# Fitting a nanobody to A3DCH1, mutation by mutation

A protein surface that mixes aromatic rings, charged side chains and exposed backbone poses a chemical problem: a binder must cover the oily parts while replacing the hydrogen bonds that the polar parts make with water. The target here, UniProt A3DCH1 or a domain of it, presents such a surface across its strands and loops.

Target sequence: NDLLYERTFDEGLCFPWHTCEDSGGKCDFAVVDVPGEPGNKAFRLTVIDKGQNKWSVQMRHRGITLEQGHTYTVRFTIWSDKSCRVYAKIGQMGEPYTEYWNNNWNPFNLTPGQKLTVEQNFTMNYPTDDTCEFTFHLGGELAAGTPYYVYLDDVSLYDP

Starting nanobody: QLQLVESGGGLVQPGGSLRLSCEASGFTFSSYAMGWYRQAPGKQRELVAFISSGGSTNYADSVKGRFTISRDNAKNTVYLQMNSLRPEDTAIYYCAKDRGTPFGSEDYWGKGTPVTVSS

A model of the two together, with the target as the first chain:
């Protein structure tokens, strides 16, 4: 089973993927055709103002329950038209903001013209938690010179 | 102090329409995304519609083509136009300020406005 409601964007839909703006961050979004890939669409975030903090610009999917003892596969393809970083995590959407997967606290580096495909496993070692989100932080020191685009496609959170 | 006040709910027959309003105060409304959520008895609260500060919109599949979210920044108000209502749309509808910070905020939504779709 996949925990994400929307994974490919190919029907032109992105719900429940949405953006978040905080501390001066500004962004917008659209679902767009991927050049050179007929029939393929991606979620495109426009970073307009990076804001003060890493979390000031986000794209995220909520409504996730992680069950204790389950091992999940995280997968996504992400790219940008500028050299920037993205901090990806799956964790609580409220206090205390426990992060259950976060690529060992390392942001991913995006290089213009190169799609990055990530696939990793993690085991939920905490009690079952129905307050989780999958989010990508793009603000503050993570950002490049604004404005620019970040694209997300083929995103999955799989429970075998 | 942040306040979100929903209104416009009520009893309506299937196929009918309602327009929900949410008046916001206590924050710079035009700088934040806003959303409508709903919760039916015995169900989890679900996101129904979302509008960014720049006006981009996003909808649940179950309401797409029937519901329209919009905002009026001059009036600090977000709207949900609900057309072709069905009994499964029966729920309490909540307006919410989108959270952009890792700090939790259960105070970022209103008390809700009930909608009942019934013959």
């Amino acid at each position: 089973n996949d925990l994400l409601y929307e994974r490919t964007f190919d029907e032109g839909l992105c719900f429940p993927w949405h953006t978040c703006e905080d501390s001066g961050g500004k962004c917008d979004f659209a679902v767009v055709d991927v050049p050179g890939e007929p029939g393929n669409k991606a979620f495109r975030l426009t970073v307009i103002d990076k804001g003060q903090n890493k979390w000031s610009v986000q794209m995220r999917h909520r409504g996730i329950t992680l069950e204790q003892g389950h091992t999940y596969t995280v997968r996504f393809t992400i790219w940008s038209d500028k050299s920037c970083r993205v901090y990806a995590k799956i964790g609580q959407m409220g206090e205390p903001y426990t992060e259950y997967w976060n690529n060992n606290w390392n942001p991913f580096n995006l290089t213009p013209g190169q799609k990055l495909t990530v696939e990793q496993n993690f085991t939920m070692n905490y009690p079952t938690d129905d307050t989780c989100e999958f989010t990508f932080h793009l603000g503050g020191e993570l950002a490049a010179g604004t404005p620019y685009y970040v694209y997300l496609d083929d995103v999955s959170l799989y429970d075998p | 102090q942040l306040q979100l006040v929903e209104s416009g709910g009520g009893l309506v027959q299937p196929g009918g329409s309602l327009r929900l309003s949410c008046e916001a105060s206590g924050f710079t409304f035009s700088s934040y995304a806003m959303g409508w959520y709903r919760q039916a008895p015995g169900k989890q609260r679900e996101l129904v519609a979302f509008i960014s500060s720049g006006g981009s919109t996003n909808y649940a599949d179950s309401v797409k083509g029937r519901f329209t979210i919009s905002r009026d920044n001059a009036k600090n108000t977000v709207y949900l136009q609900m057309n072709s209502l069905r009994p499964e749309d029966t729920a309490i509808y909540y307006c919410a300020k989108d959270r952009g910070t890792p700090f939790g905020s259960e105070d970022y939504w209103g008390k809700g406005t009930p909608v009942t779709v019934s013959s």

Residues are numbered sequentially along each chain, not by an antibody scheme. Every structure and every effect on binding is computed, not measured. Each mutant is compared with the running best, initially the starting nanobody, which has no reliable modelled placement on the target.

## T101S/F103Y/S105D

Q: What happens when CDR3 loses a methyl group at 101, gains a hydroxyl at 103 and takes an acid at 105?

A: T101S/F103Y/S105D is predicted to be neutral. The more polar loop leaves the placement as uncertain as before, so there are no contacts to interpret. The start remains the running best.

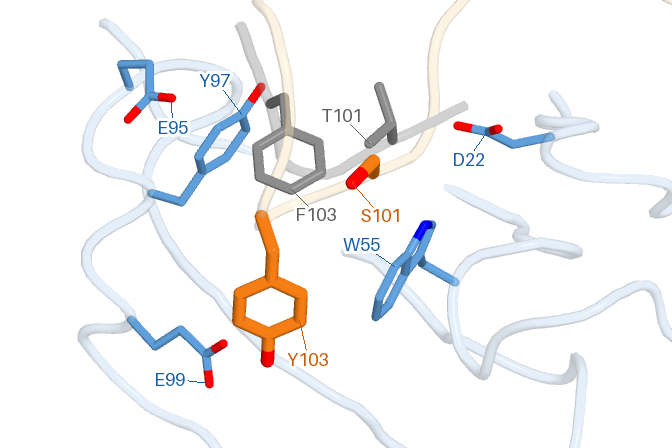
Binder mutations T101S/F103Y are shown with old side chains in gray, new ones in orange, and target residues including D22, W55 and Y97 in blue. Dashes in these pictures mark polar contacts in a single prediction; only those that persist from model to model count as bonds in the text.

## T101N/F103Y

Q: How does an amide at CDR3 position 101 fare alongside tyrosine at 103?

A: T101N/F103Y is expected neither to help nor to hurt. Both new side chains can form hydrogen bonds, but no dependable binding arrangement emerges, and neither is kept.

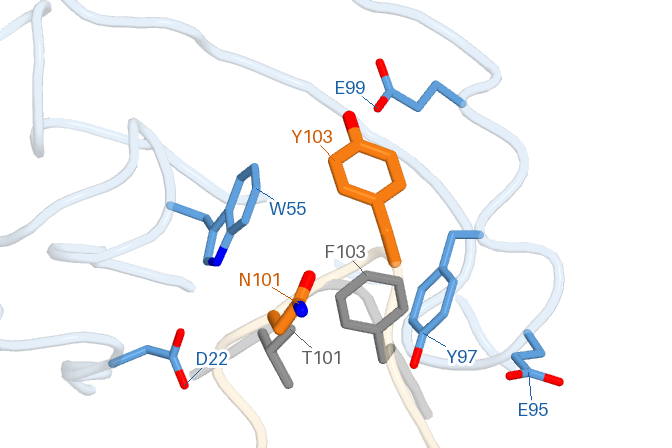
Binder mutations T101N/F103Y appear with target D22, W55, E95, Y97 and E99.

## T101Y/F103H

Q: What do polar aromatic rings at both of these CDR3 positions do?

A: T101Y/F103H is predicted to leave binding unchanged. Tyrosine and histidine can both stack and hydrogen-bond, yet the nanobody's position stays unresolved. The pair is set aside.

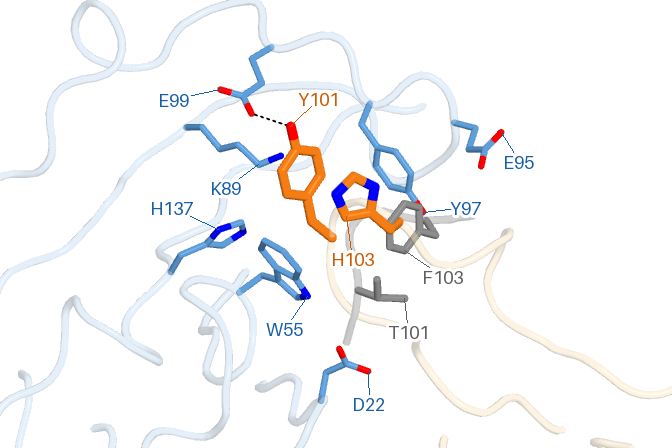
Binder mutations T101Y/F103H are drawn with target residues including W55, K89, Y97 and H137.

## A96T/F103W

Q: What follows from a branched threonine at the base of CDR3 and a larger ring at 103?

A: The prediction for A96T/F103W is neutral. The added bulk yields no trustworthy interface, and the starting nanobody stays the running best.

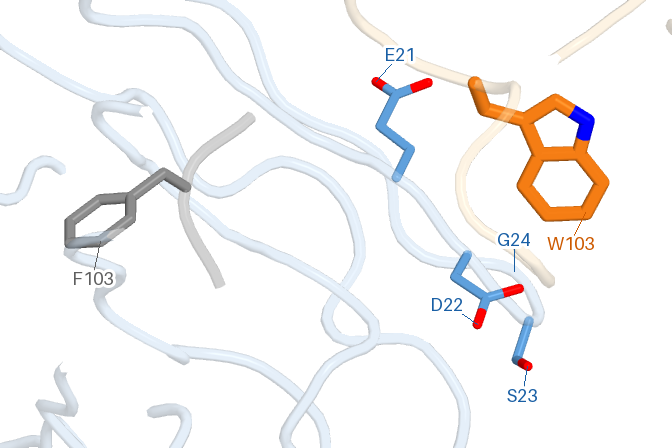
Binder mutation F103W is shown with target E21, D22, S23 and G24, with the old binder laid onto the new pose.

## D61Y

Q: What is the effect of exchanging a framework aspartate, just past CDR2, for tyrosine?

A: D61Y is predicted to strengthen binding. The nanobody now takes a defined position, in which its Y61 hydrogen-bonds to target E6 and rests against target L13. Tyrosine plausibly suits this spot because it offers a hydroxyl to the acid and a ring to the leucine, whereas aspartate could repel the acid. This mutant becomes the running best.

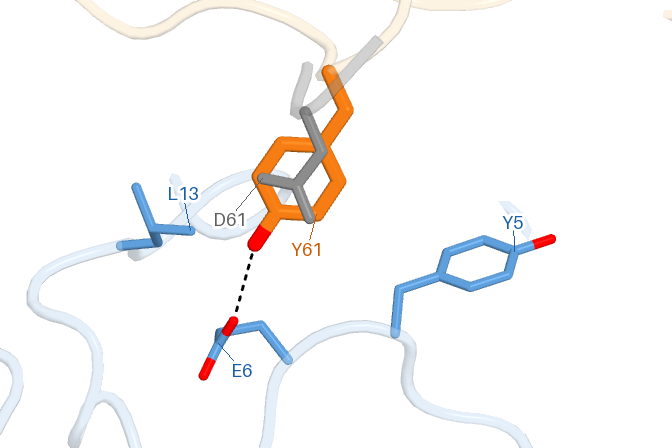
Binder mutation D61Y appears with target Y5, E6 and L13.

## N58L/R99N

Q: How does the design respond to leucine at CDR2 position 58 and the removal of a positive charge at CDR3 position 99?

A: N58L/R99N is expected to hurt. In the running best, binder N58 lies against target F15 and F29 and hydrogen-bonds to the backbone of target W17, while binder R99 only grazes target D22. The mutant cannot be placed reliably. Leucine's inability to make that hydrogen bond is a possible cause, but the paired change cannot establish it. Both mutations are dropped.

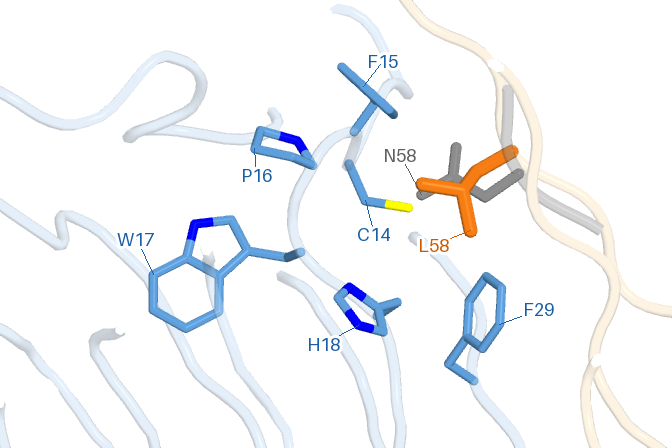
Binder mutation N58L is drawn with target residues including F15, W17 and F29.

## F27R/Y61D/F103W

Q: What if CDR1 gains an arginine, framework position 61 returns to aspartate, and CDR3 takes a tryptophan?

A: F27R/Y61D/F103W is predicted to be deleterious. Beforehand, binder F27 has no stable target contact, binder Y61 engages target E6 and L13, and binder F103 leans on target Y97 while its backbone hydrogen-bonds to target K89. Afterward the placement is uncertain. Undoing D61Y is a likely contributor, though it is not isolated here. The running best stands.

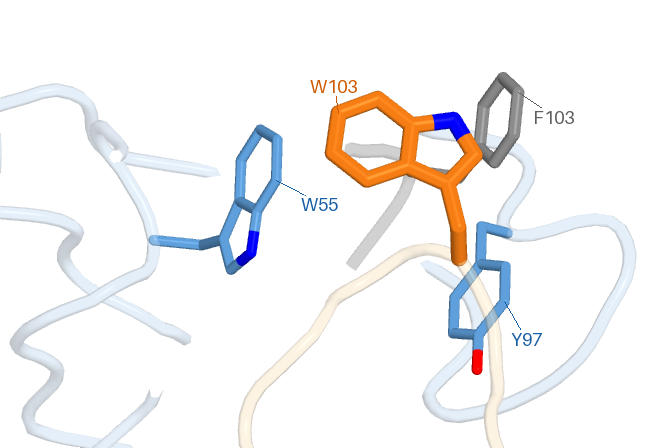
Binder mutation F103W appears with target W55 and Y97.

## Y61D/T101E/F103Y

Q: How does aspartate at 61 combine with glutamate and tyrosine in CDR3?

A: Y61D/T101E/F103Y is predicted to weaken binding. Besides altering binder Y61 and F103, it puts a charge in place of binder T101, which lightly brushes target W55 and Y97. The defined interface disappears. Extra acids may be unwelcome on an already acidic target, but losing the framework tyrosine could be enough. Nothing is carried forward.

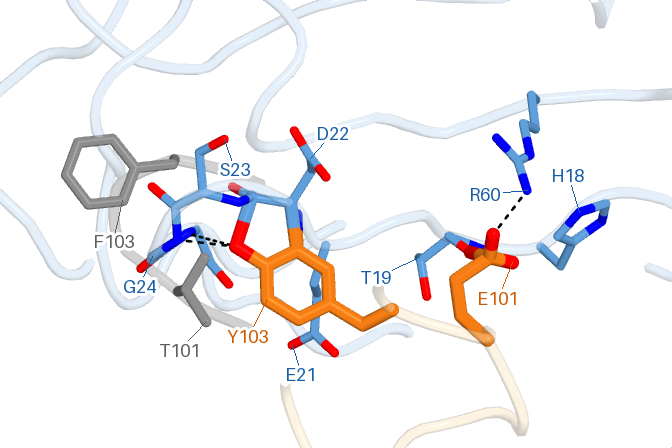
Binder mutations T101E/F103Y are shown with target residues including E21, D22 and R60, with the old binder overlaid on the new pose.

## Y61D/F103W/E106P

Q: What comes of aspartate at 61 with tryptophan and proline in CDR3?

A: Y61D/F103W/E106P is predicted to be damaging. Binder E106 normally sits against target Y97 and hydrogen-bonds to it. Proline removes that polar side chain and restricts the loop, and the mutant has no reliable placement. Every mutant that restores binder D61 shares this uncertainty, which points to the reversion without clearing its companions. The D61Y design remains the running best.

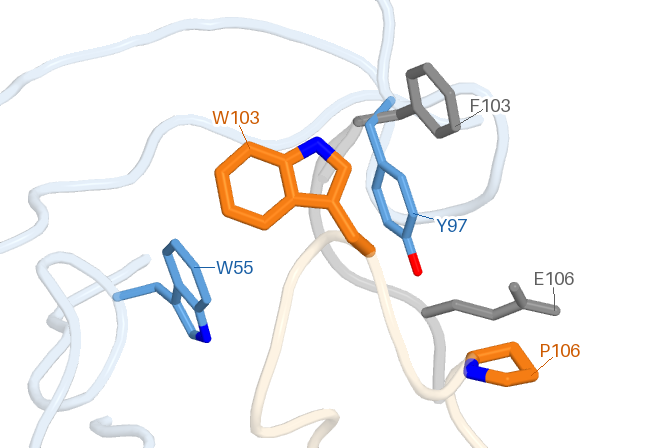
Binder mutations F103W/E106P are drawn with target W55 and Y97, with the old binder laid onto the new pose.

## G35S/F103W

Q: With binder Y61 in place, what do serine at the end of CDR1 and tryptophan in CDR3 do?

A: G35S/F103W is predicted to be beneficial, although the contacts do not explain why. Binder position 35 makes no lasting target contact as either glycine or serine. Binder W103 only skims target Y97, without the closer packing of phenylalanine or its backbone hydrogen bond to target K89, and binder L47 loses its contact with target H18. Neither mutation can be credited alone, and both join the running best.

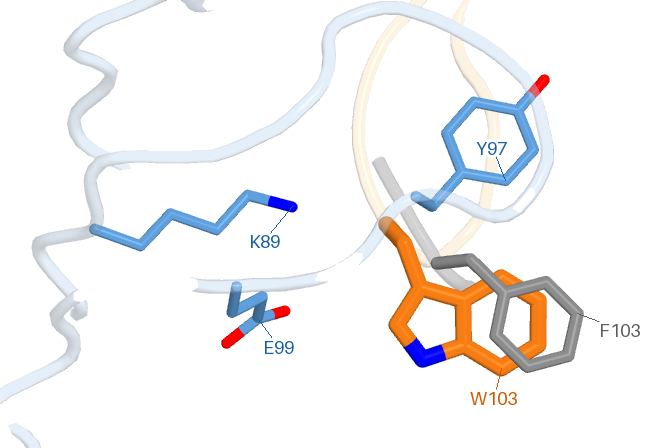
Binder mutation F103W appears with target K89, Y97 and E99.

## N58S

Q: What happens when CDR2 position 58 stays polar but becomes smaller?

A: Binding is predicted to weaken with N58S. In the running best, binder N58 nestles against target C14, F15 and F29 and hydrogen-bonds to the target backbone at F15 and W17. With serine, the whole placement becomes doubtful. Serine may be too small to fill this space while reaching the backbone, and asparagine is retained.

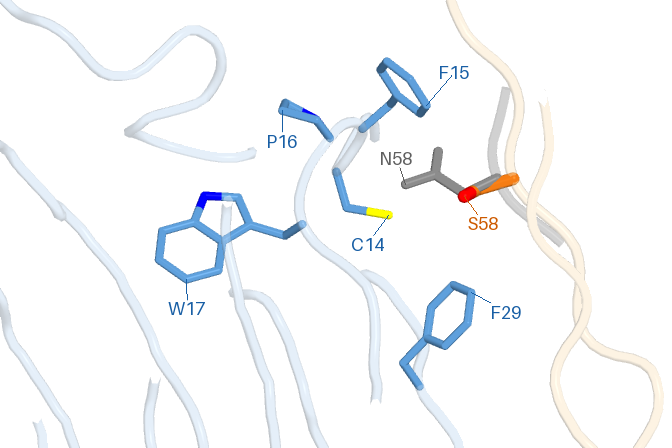
Binder mutation N58S is shown with target C14, F15, P16, W17 and F29.

## A33S/K97R/S105T

Q: How do three conservative changes, one in CDR1 and two in CDR3, add up?

A: A33S/K97R/S105T is predicted to be tolerated, with about the same result as the running best. Binder A33 grazes target E21, and serine extends that faint contact to target T19 and C20. Binder position 97 has no steady partner on the target either way, while binder T105 gains a glancing contact with target E95. Such light contacts seem to add little, and the mutant is not adopted.

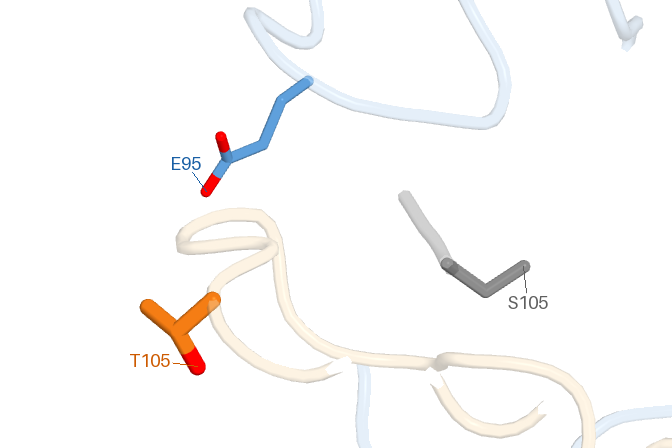
Binder mutation S105T is drawn with target E95, with the old binder overlaid on the new pose.

## G100S/S105T

Q: What results from pairing threonine at 105 with serine in place of a CDR3 glycine?

A: G100S/S105T is predicted to strengthen binding greatly. Binder G100 only brushes target C20, D22, W55 and Q58, whereas serine there hydrogen-bonds to target D22. Binder position 105, previously without a stable contact, now fits against target C20 and D22, hydrogen-bonds to target Q58, and bonds through its backbone to target Y97. Unchanged binder T101 also gains a hydrogen bond to target Y97.

S105T makes none of these contacts in the preceding mutant, so the less flexible serine may shape the loop to seat the threonine's methyl and hydroxyl groups. Neither mutation is tested alone, and the pair enters the running best.

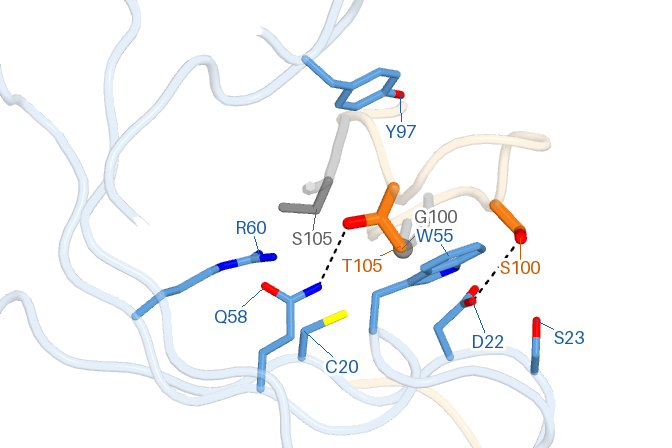
Binder mutations G100S/S105T appear with target residues including C20, D22, Q58 and Y97.

## N58T/D107E

Q: What is the effect of threonine at CDR2 position 58 and a longer acid at CDR3 position 107?

A: N58T/D107E is predicted to be roughly neutral. Binder T58 keeps the hydrogen bond to the target F15 backbone and the packing against target F29, but gives up asparagine's other contacts. Binder E107 preserves the salt bridge to target R62 and also lies against it.

Elsewhere, binder S52 meets target F29 and binder Y61 gains hydrogen bonds to target E6 and the target F15 backbone, while binder T105 loses its bond to target Q58. Gains and losses appear to balance, and the running best is unchanged.

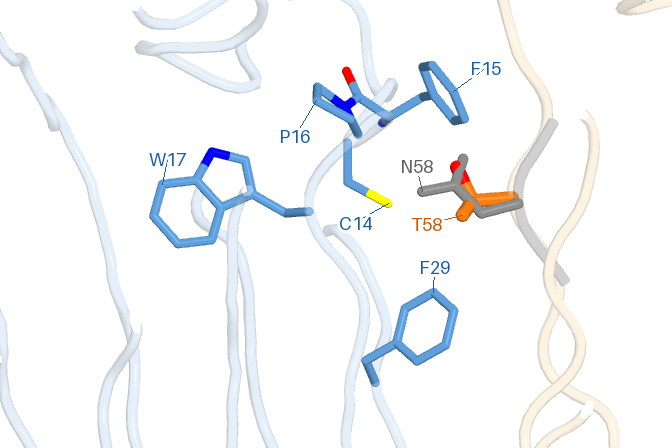
Binder mutation N58T is shown with target C14, F15, P16, W17 and F29.

## N58L

Q: How does leucine, similar in shape to asparagine but nonpolar, fare by itself at this CDR2 position?

A: N58L is expected to hurt. Binder L58 contacts target C14, F15 and P16, but loses the packing against target F29 and the hydrogen bonds to the target backbone. Binder S56 also loses its bond to the target F29 backbone, and binder T105 its backbone bond to target Y97. New contacts from binder Y37, Q44 and Y61 to target R62, D130 and E6, respectively, do not compensate. Leucine probably covers polar backbone groups without satisfying them, and it is not kept.

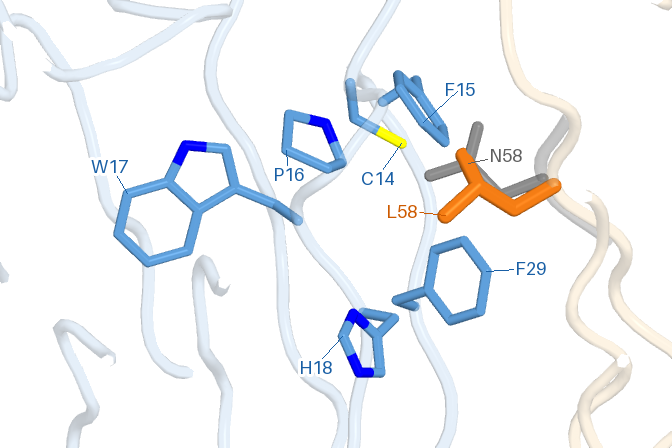
Binder mutation N58L is drawn with target residues including C14, F15, P16 and F29.

## The overall best design

The best design carries G35S/D61Y/G100S/F103W/S105T. It is predicted to bind far better than the start, through a confidently modelled interface.

Final sequence: QLQLVESGGGLVQPGGSLRLSCEASGFTFSSYAMSWYRQAPGKQRELVAFISSGGSTNYAYSVKGRFTISRDNAKNTVYLQMNSLRPEDTAIYYCAKDRSTPWGTEDYWGKGTPVTVSS

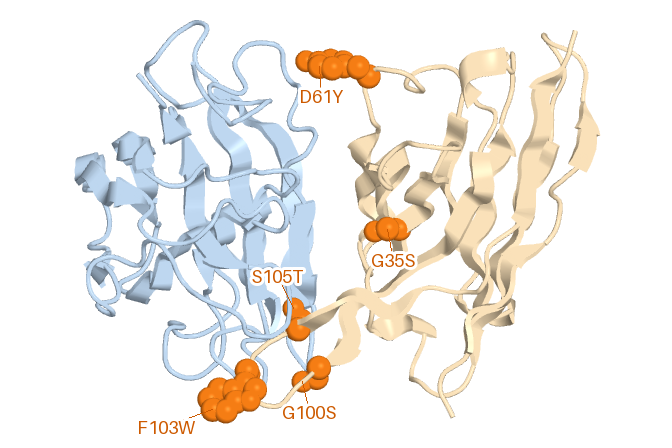
The whole complex shows the target in pale blue and the binder in pale orange, with side chains that differ from the start as orange spheres.

## What this target wants from a binder

In CDR2, the predictions favor packing combined with hydrogen bonding. Binder F50 covers target H18, T19 and F29, binder S52 and S56 bond to target D28, and binder S53 bonds to target E21. Binder position 58 appears to need a polar side chain large enough to reach both the target backbone and target F29. Asparagine serves, and threonine is tolerated alongside D107E.

In CDR3, they favor small hydroxyl-bearing residues: binder S100, T101 and T105 engage target D22, Y97 and Q58, respectively. Binder W103 lies against target Y97, and the acids at binder D98 and D107 form salt bridges with target R60 and R62.

In the framework, nonpolar binder L47 and A60 cover target F15, and binder Q44 hydrogen-bonds to target D130. Tyrosine is favored at binder position 61, although its early contacts are not among those that carry the final interface.

The predictions argue against leucine or serine at binder position 58, against aspartate at binder position 61, and against relying on changes at binder positions 101 and 103 to establish an interface while that aspartate remains.